Changing a minibinder against a Cro/Cl family transcriptional regulator

The target is a bacterial Cro/Cl family transcriptional regulator.

Target sequence: MKNKSDFKEFIGKHYGTQTRMAKELGITAATINGWIKRNPRGILKYAPEIVKDKNVTASQIVWEVMHHERYLQE

Starting binder: HSIEELKELIQDASKTQIKVYKKEDPKTAGELKKIKKKAEKASLKELKKILKKLKKIFKKFDKKYGKKYPDANDAVYAQVSDAEDVLEYLEN

This is the structural model for those sequences.
């Protein structure tokens, strides 16, 4: 049995909301919604900034992307 | 998360759809303007009812206009999803 992806929960934990994340990264909430719905790899462009600003590692971000990609294929 | 954040998210989701509905269906745009105004002074209980109505309107927007206005659709999707998360936090 596969677990559900925690990609949205990762965003909630570190940013609170997609809207807050968009504001902090200087992008749109629409862009973040696109990562959640279609292409989680889009977050990787911003990984250096996320690691710098939050208590996370690049490996954690890659893990979240990989899990969410597998979830979206189901 | 706060009640004011929930109000802001509901107002933002309404505003984004109004920009489209002004051209496509002015009656629905008027409905959304009332939602936006009601949210300003709404209690948490009232905001829950308002969000349910906003979600019904967005379901129609997504189905009818989502492909024509993909950026607006993604923005409203994010704003409504955030509003649901904030509401869940405030109720627990």
């Amino acid at each position: 049995m596969k677990n559900k992806s925690d990609f949205k929960e990762f965003i909630g934990k570190h940013y609170g909301t997609q809207t807050r994340m968009a504001k902090e990264l200087g992008i749109t909430a629409a862009t973040i919604n696109g990562w959640i719905k279609r292409n989680p790899r889009g977050i990787l462009k911003y990984a250096p900034e996320i690691v710098k600003d939050k208590n996370v590692t690049a490996s954690q971000i890659v893990w979240e992307v990989m899990h969410h990609e597998r979830y979206l294929q189901e | 998360h706060s009640i004011e954040e929930l109000k802001e998210l509901i107002q933002d989701a309404s505003k984004t759809q109004i920009k489209v509905y002004k051209k496509e269906d002015p009656k629905t745009a008027g409905e959304l303007k009332k939602i936006k105004k009601k949210a300003e002074k709404a209690s948490l209980k009232e905001l829950k009812k308002i969000l349910k109505k906003l979600k019904k309107i967005f379901k129609k927007f997504d189905k009818k206009y989502g492909k024509k206005y993909p950026d607006a659709n993604d923005a409203v999707y994010a704003q409504v999803s955030d509003a649901e998360d904030v509401l869940e936090y405030l109720e627990n």

All structures and binding outcomes here are computed predictions, not measurements.

The first step changes the binder's fourth helix: glycine in place of Asn73, isoleucine in place of Asp74 and serine in place of Gln79. Asn73 and Gln79 only graze the target's Lys37 and Thr19, while Asp74 contacts its Ala30, hydrogen-bonds to Asn33 and forms a salt bridge with Arg38. Is this variant worse at binding than the starting design?

Prediction: Yes, far worse. No reliable complex emerges, so the start remains the working design. Losing Asp74's charge is a plausible cause, though not an isolated one.

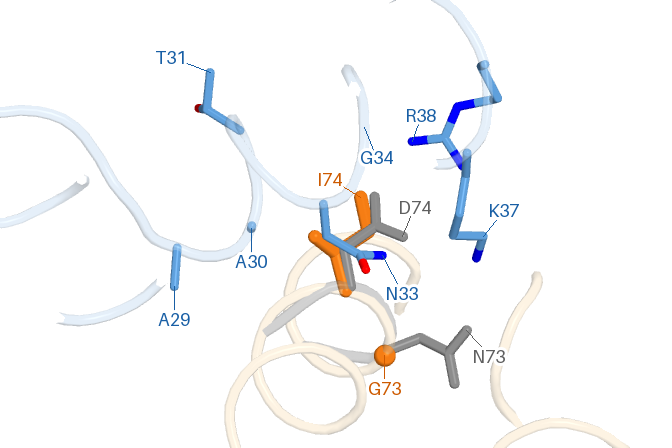
Isoleucine at 74 and glycine at 73, overlaid on the earlier pose near the target's Asn33, Lys37 and Arg38, with old side chains gray, new ones orange and target residues blue. In every panel, a dashed line is a polar contact in that particular model; the text counts only contacts that most of the models share.

Next comes isoleucine in place of Ala75, a fourth-helix residue that brushes the target's Ala30. Would this variant bind better or worse than the working design?

Prediction: Far worse, and Ala75 stays. The binder cannot be placed with confidence. Isoleucine's branching close to the backbone may fit poorly here.

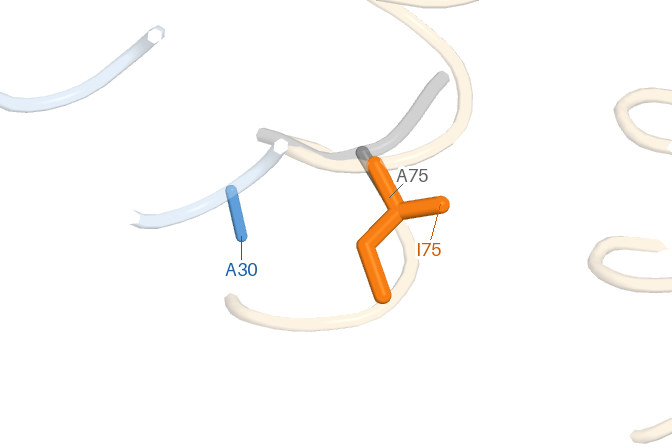
Isoleucine at 75 with the target's Ala30.

In the binder's first helix, Leu9 rests against the target's Thr19. Does methionine in place of Leu9 make the binder less effective?

Prediction: Yes, less effective, so leucine is retained. Methionine meets the target's Thr17 instead, and the binder's Asp74 stops resting against the target's Asn33. The more flexible chain may seat the helix less well.

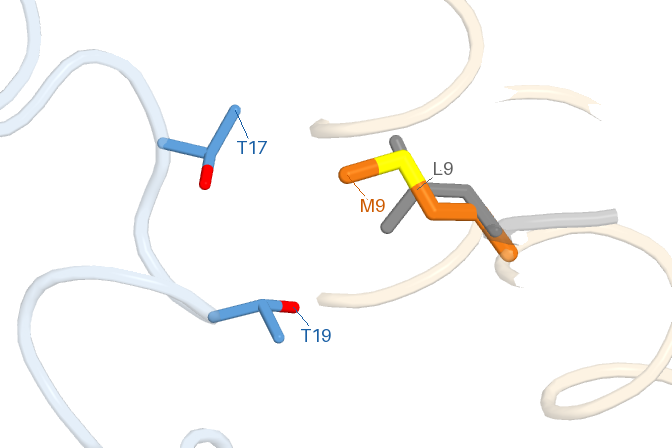
Methionine at 9 with the target's Thr17 and Thr19.

Ser81, in the fourth helix, hydrogen-bonds to the target's Lys8. Does aspartate in place of Ser81 raise binding?

Prediction: It does, and the change enters the working design. Asp81 lies against the target's Lys8, forms a salt bridge with it and hydrogen-bonds to Gln18. Pairing a negative charge with the lysine apparently outweighs the binder's Asp74 losing touch with the target's Asn33.

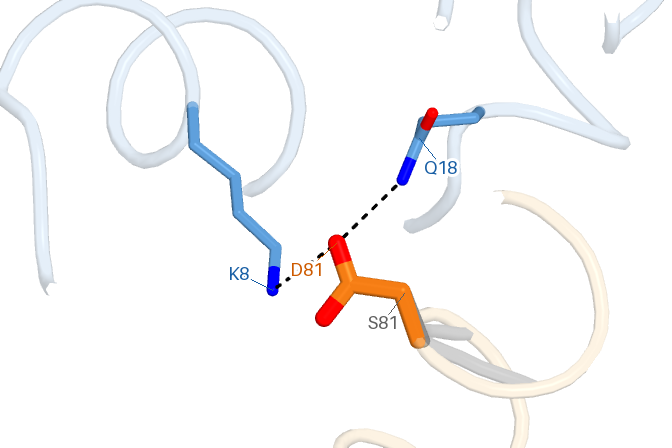
Aspartate at 81 with the target's Lys8 and Gln18.

This step puts aspartate in place of Ala75, at the edge of the target's Ala30. How should the variant rank against the working design?

Prediction: Below it, so alanine remains. Asp75 contacts the target's Ala30 and hydrogen-bonds to its backbone, and the binder's Asp82 gains a hydrogen bond to the target's Gln18. These gains do not explain the decline; perhaps they fail to repay stripping water from a charged group.

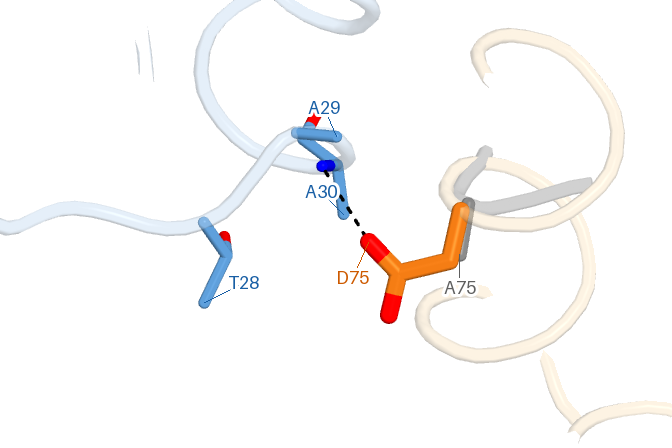
Aspartate at 75 with the target's Thr28, Ala29 and Ala30.

The binder's Asp74 now sits against the target's Ala30 and forms salt bridges with Lys37 and Arg38. With glutamate in place of Asp74, is the variant worse at binding?

Prediction: Yes, far worse, and Asp74 stays. No dependable binding arrangement is found. Glutamate keeps the charge but is one carbon longer, which suggests that reach matters here as well as charge.

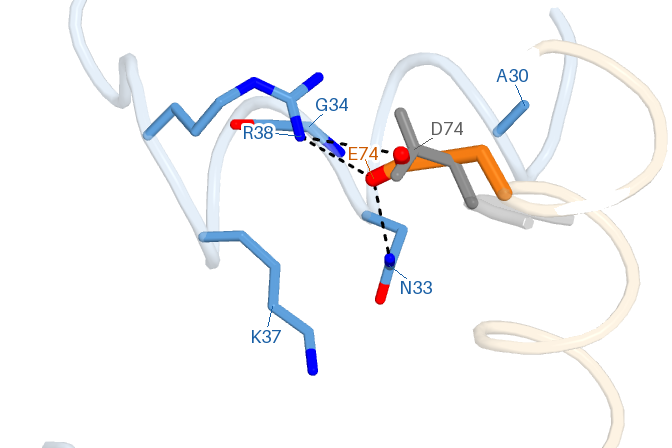
Glutamate at 74 with the target's Ala30, Lys37 and Arg38.

Glu84 lies in the fourth helix and has no lasting contact with the target. Would the binder do better or worse with valine in place of Glu84?

Prediction: Neither; about the same, and the change is not adopted. Valine makes no lasting contact either, so this position probably contributes little.

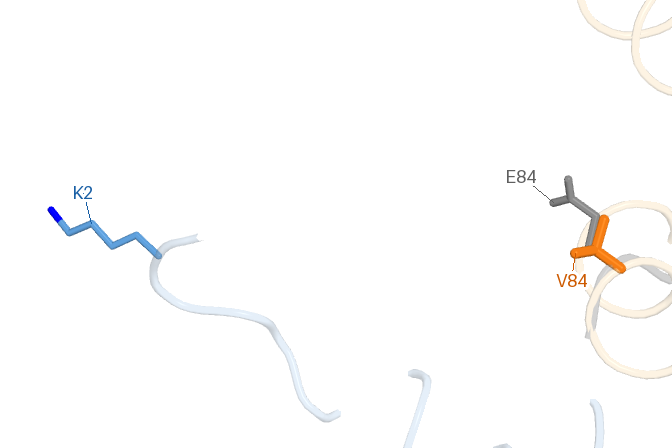
Valine at 84 with the target's Lys2.

The next step combines tyrosine in place of Glu5, methionine in place of Ala78 and arginine in place of Asp82. Glu5, in the first helix, pairs with the target's Arg20. In the fourth, Ala78 nestles against the target's Gln18, Ala29 and Asn33, while Asp82 contacts Thr17 and Gln18 and hydrogen-bonds to the Gln18 and Thr19 backbone and to Thr19's side chain. Do these changes make the binder less effective?

Prediction: Yes, much less, and all are dropped. The complex becomes uncertain. Lost acids and added bulk could each be responsible.

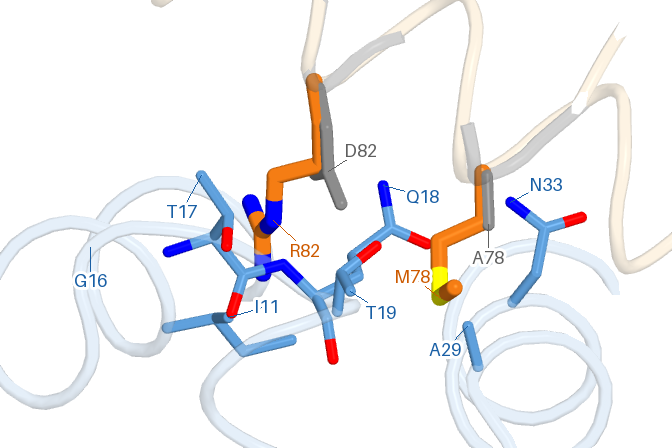
Arginine at 82 and methionine at 78, overlaid on the earlier pose near the target's Thr17, Gln18, Thr19 and Ala29.

Now the binder takes arginine in place of Leu9, leucine in place of Ala78 and glutamate in place of Asp85. Leu9 touches the target's Thr19, Ala78 its Gln18, Ala29 and Asn33, and the fourth helix's Asp85 pairs with its Lys8. Does this combination raise binding?

Prediction: It doesn't; it lowers it sharply and is set aside. No trustworthy placement results. Crowding at 78 is one possibility, but the other changes may share the blame.

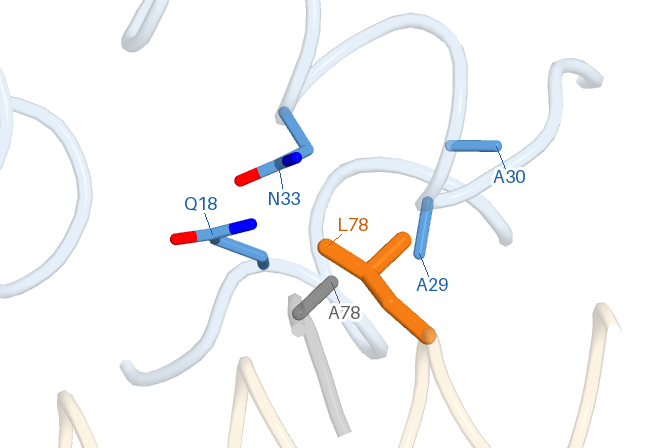
Leucine at 78 with the target's Gln18, Ala29, Ala30 and Asn33.

The binder's Glu8, in the first helix, makes no persistent target contact. How should a variant with glycine in place of Glu8 rank?

Prediction: Roughly level with the working design, which keeps glutamate. Glycine also stays clear of the target, and its tendency to loosen helices has no evident cost.

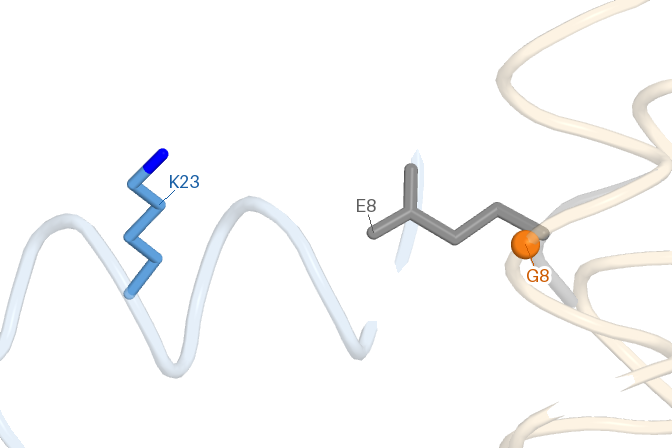
Glycine at 8 with the target's Lys23.

The binder's Asp82 lies against the target's Thr17 and Gln18, hydrogen-bonding to Thr19 and the backbone at Gln18 and Thr19. With glycine in place of Asp82, is the variant worse at binding?

Prediction: Yes, far worse, so Asp82 stays. The binder has no well-defined position. Backbone NH groups at the start of a helix, as here in the target, are natural partners for a carboxylate, and glycine probably removes that anchor.

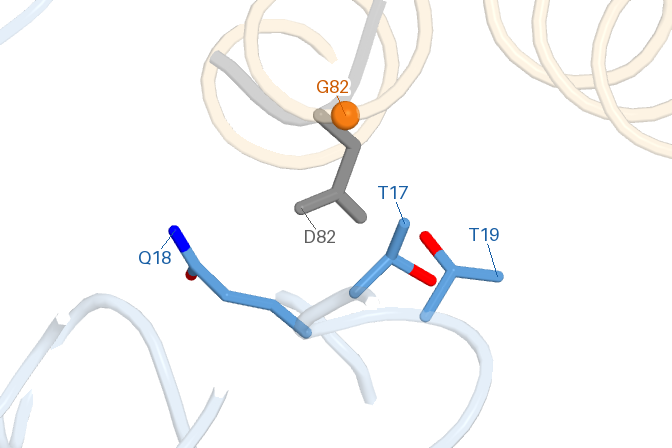
Glycine at 82 with the target's Thr17, Gln18 and Thr19.

Another step brings glutamate in place of His1, histidine in place of Ala78 and tyrosine in place of Asp82. His1, at the binder's tip, touches the target's Gly16; Ala78 fits against its Gln18, Ala29 and Asn33; and Asp82 holds its Thr17 to Thr19 stretch. Would this variant bind better or worse?

Prediction: Far worse, and none is kept. The modelled complex is unreliable. Rings at 78 and 82 may be too large, although their effects cannot be separated.

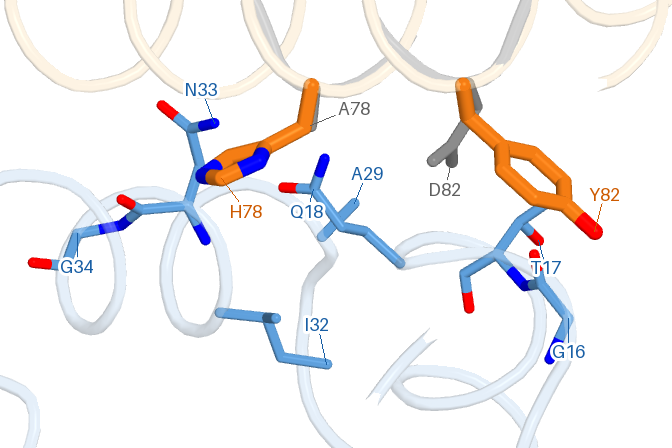
Tyrosine at 82 and histidine at 78, overlaid on the earlier pose near the target's Thr17, Gln18, Ala29 and Asn33.

Along the fourth helix, Tyr77 leans on the target's Asn33 and Lys37, Ala78 meets its Gln18, Ala29 and Asn33, and Asp85 pairs with its Lys8. Do lysine in place of Tyr77, aspartate in place of Ala78 and glutamate in place of Asp85 make the binder less effective?

Prediction: Yes, much less, and the working design stands. No convincing complex forms. The new lysine may repel the target's Lys37, or Asp78 may bury a charge; neither is tested alone.

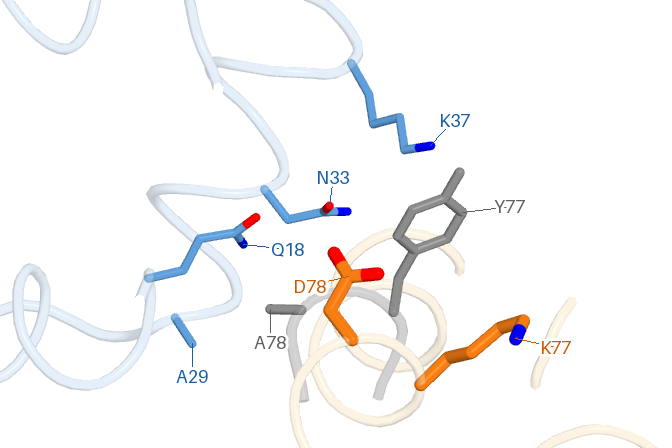
Aspartate at 78 and lysine at 77 with the target's Gln18, Ala29, Asn33 and Lys37.

The following step puts aspartate in place of Tyr77, whose ring lies against the target's Asn33 and Lys37. Does this raise binding?

Prediction: It does, and Asp77 joins Asp81 in the working design. It keeps contact with the target's Asn33 and forms a salt bridge with Lys37. This positive patch seems to suit an acid better than an aromatic ring.

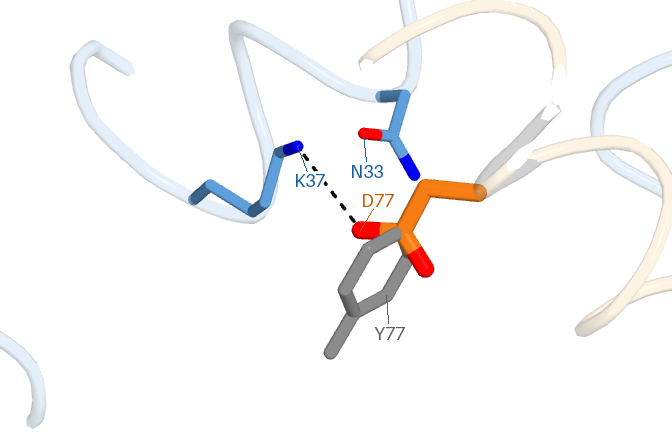
Aspartate at 77 with the target's Asn33 and Lys37.

The binder's Asp81 forms a salt bridge with the target's Lys8 and a hydrogen bond with Gln18. How should a variant with glycine in place of Asp81 rank?

Prediction: Below the working design, so aspartate stays. Glycine has no lasting target contact. The binder's Asp74 and Asp77 gain hydrogen bonds to the target's Asn33, but apparently these cannot make up for the loss.

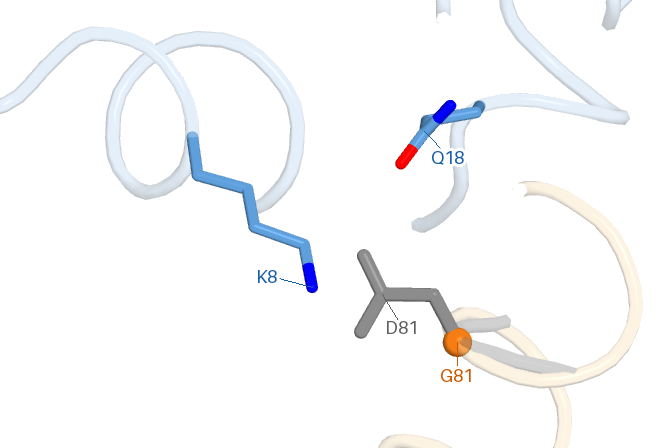
Glycine at 81 with the target's Lys8 and Gln18.

Next come phenylalanine in place of His1, isoleucine in place of Leu9 and asparagine in place of Asp82. His1 now touches the target's Gly16 and hydrogen-bonds to Arg20, Leu9 just brushes its Thr19, and Asp82 grips its Thr17 to Thr19 stretch. Is this variant worse at binding?

Prediction: Yes, far worse, and it is discarded. Its placement is uncertain. Asparagine resembles aspartate without the charge, so charge may matter at 82, though the accompanying changes leave that unproven.

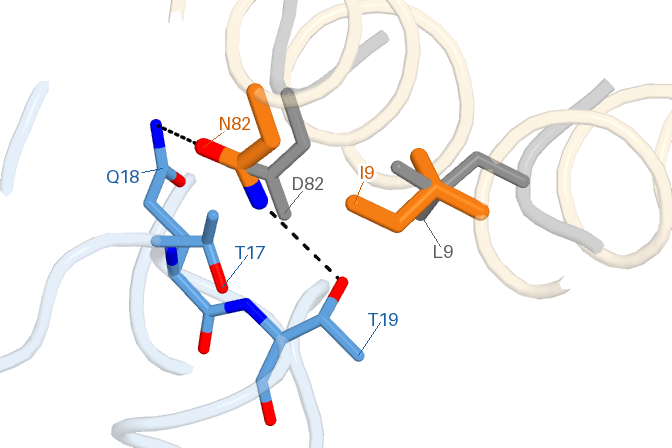
Asparagine at 82 and isoleucine at 9 with the target's Thr17, Gln18 and Thr19.

This step has isoleucine in place of Leu9, leucine in place of Asp74 and glutamate in place of Asp82. Leu9 grazes the target's Thr19, Asp74 contacts its Ala30 and pairs with Lys37 and Arg38, and Asp82 holds its Thr17 to Thr19 stretch. Would the variant bind better or worse?

Prediction: Far worse, and nothing carries forward. Ile9 settles against the target's Thr19 and Glu82 reproduces aspartate's contacts, but Leu74 only skims Ala30. The binder shifts: its Glu5 leaves the target's Arg20 for Thr17, its Glu8 pairs with Arg20 and Lys23, and its His1 and Asp77 lose their contacts with Gly16 and Asn33. The missing salt bridges at 74 are a likely contributor.

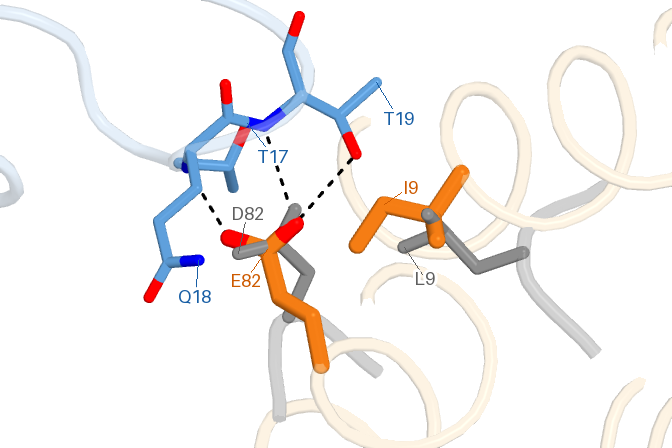
Glutamate at 82 and isoleucine at 9 with the target's Thr17, Gln18 and Thr19.

The binder's Glu5 forms a salt bridge with the target's Arg20. Does glutamine in place of Glu5 make the binder less effective?

Prediction: Yes, much less, so Glu5 stays. Glutamine only grazes the target's Thr17, and the binder's Ala78 and Asp81 lose their close fit against the target's Gln18 and Lys8. Since the shape hardly changes, the charge probably steadies the interface.

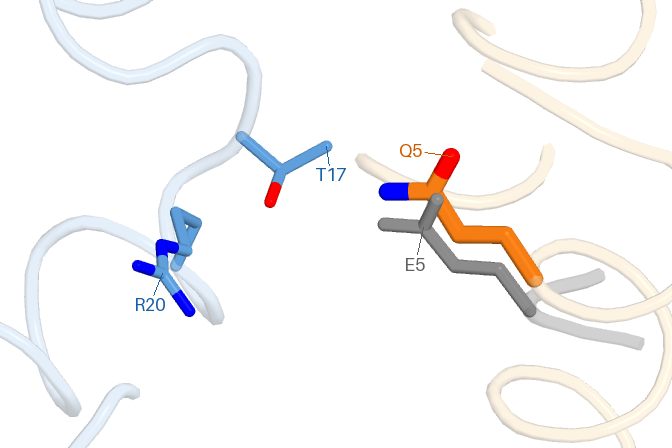
Glutamine at 5 with the target's Thr17 and Arg20.

Now the binder takes methionine in place of His1, asparagine in place of Thr16 and leucine in place of Ala75. His1 contacts the target's Gly16 and Arg20, Thr16 in the first helix has no lasting partner, and Ala75 brushes the target's Ala30. Do these changes raise binding?

Prediction: They do, and all are kept. Met1 touches the target's Gly16 without the hydrogen bond to Arg20, Asn16 stays unengaged, and Leu75 lightly contacts the target's Ala29 and Ala30. The binder's Asp81 fits less closely against the target's Lys8 but keeps its salt bridge. These contacts do not clearly explain the gain, and no single change can be credited.

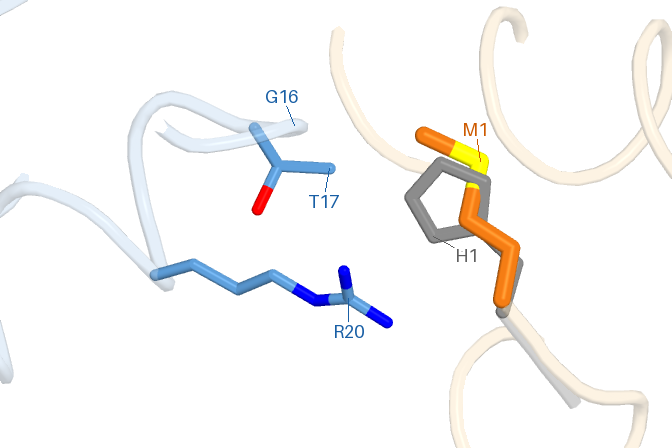
Methionine at 1 with the target's Gly16, Thr17 and Arg20.

The best design overall carries Met1, Asn16, Leu75, Asp77 and Asp81. It is predicted to bind far better than the start, with a confidently modelled interface.

Final binder: MSIEELKELIQDASKNQIKVYKKEDPKTAGELKKIKKKAEKASLKELKKILKKLKKIFKKFDKKYGKKYPDANDLVDAQVDDAEDVLEYLEN

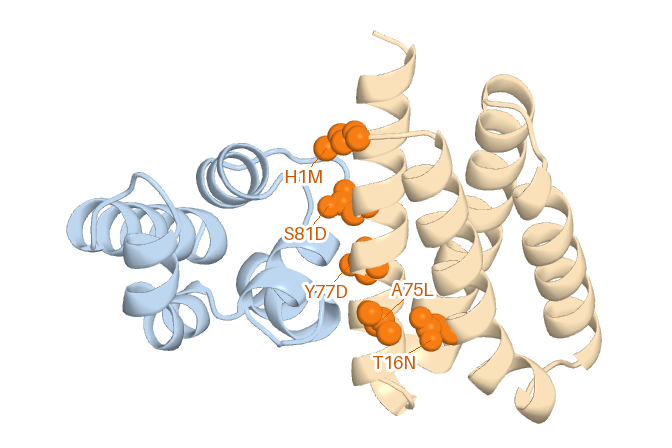
The final complex, with the target pale blue, the binder pale orange and side chains that differ from the start as orange spheres.

Against this target, the predictions favor acids facing its lysines and arginines: Glu5 for the target's Arg20, Asp74 for Lys37 and Arg38, Asp77 for Lys37, and Asp81 and Asp85 for Lys8. They also favor Asp82 as an anchor on the target's Gln18 and Thr19 backbone. Between these, the binder's Ala78 is probably best left small, although its replacements all come with other changes. Leu9 and Met1 supply nonpolar contact with the target's Thr19 and Gly16, while binder positions 8 and 84 appear tolerant.

The predictions argue against neutralizing Glu5, lengthening Asp74, cutting Asp81 or Asp82 back to glycine, and placing methionine at 9. At 75 they disfavor isoleucine and aspartate but accommodate leucine, at least alongside Met1 and Asn16.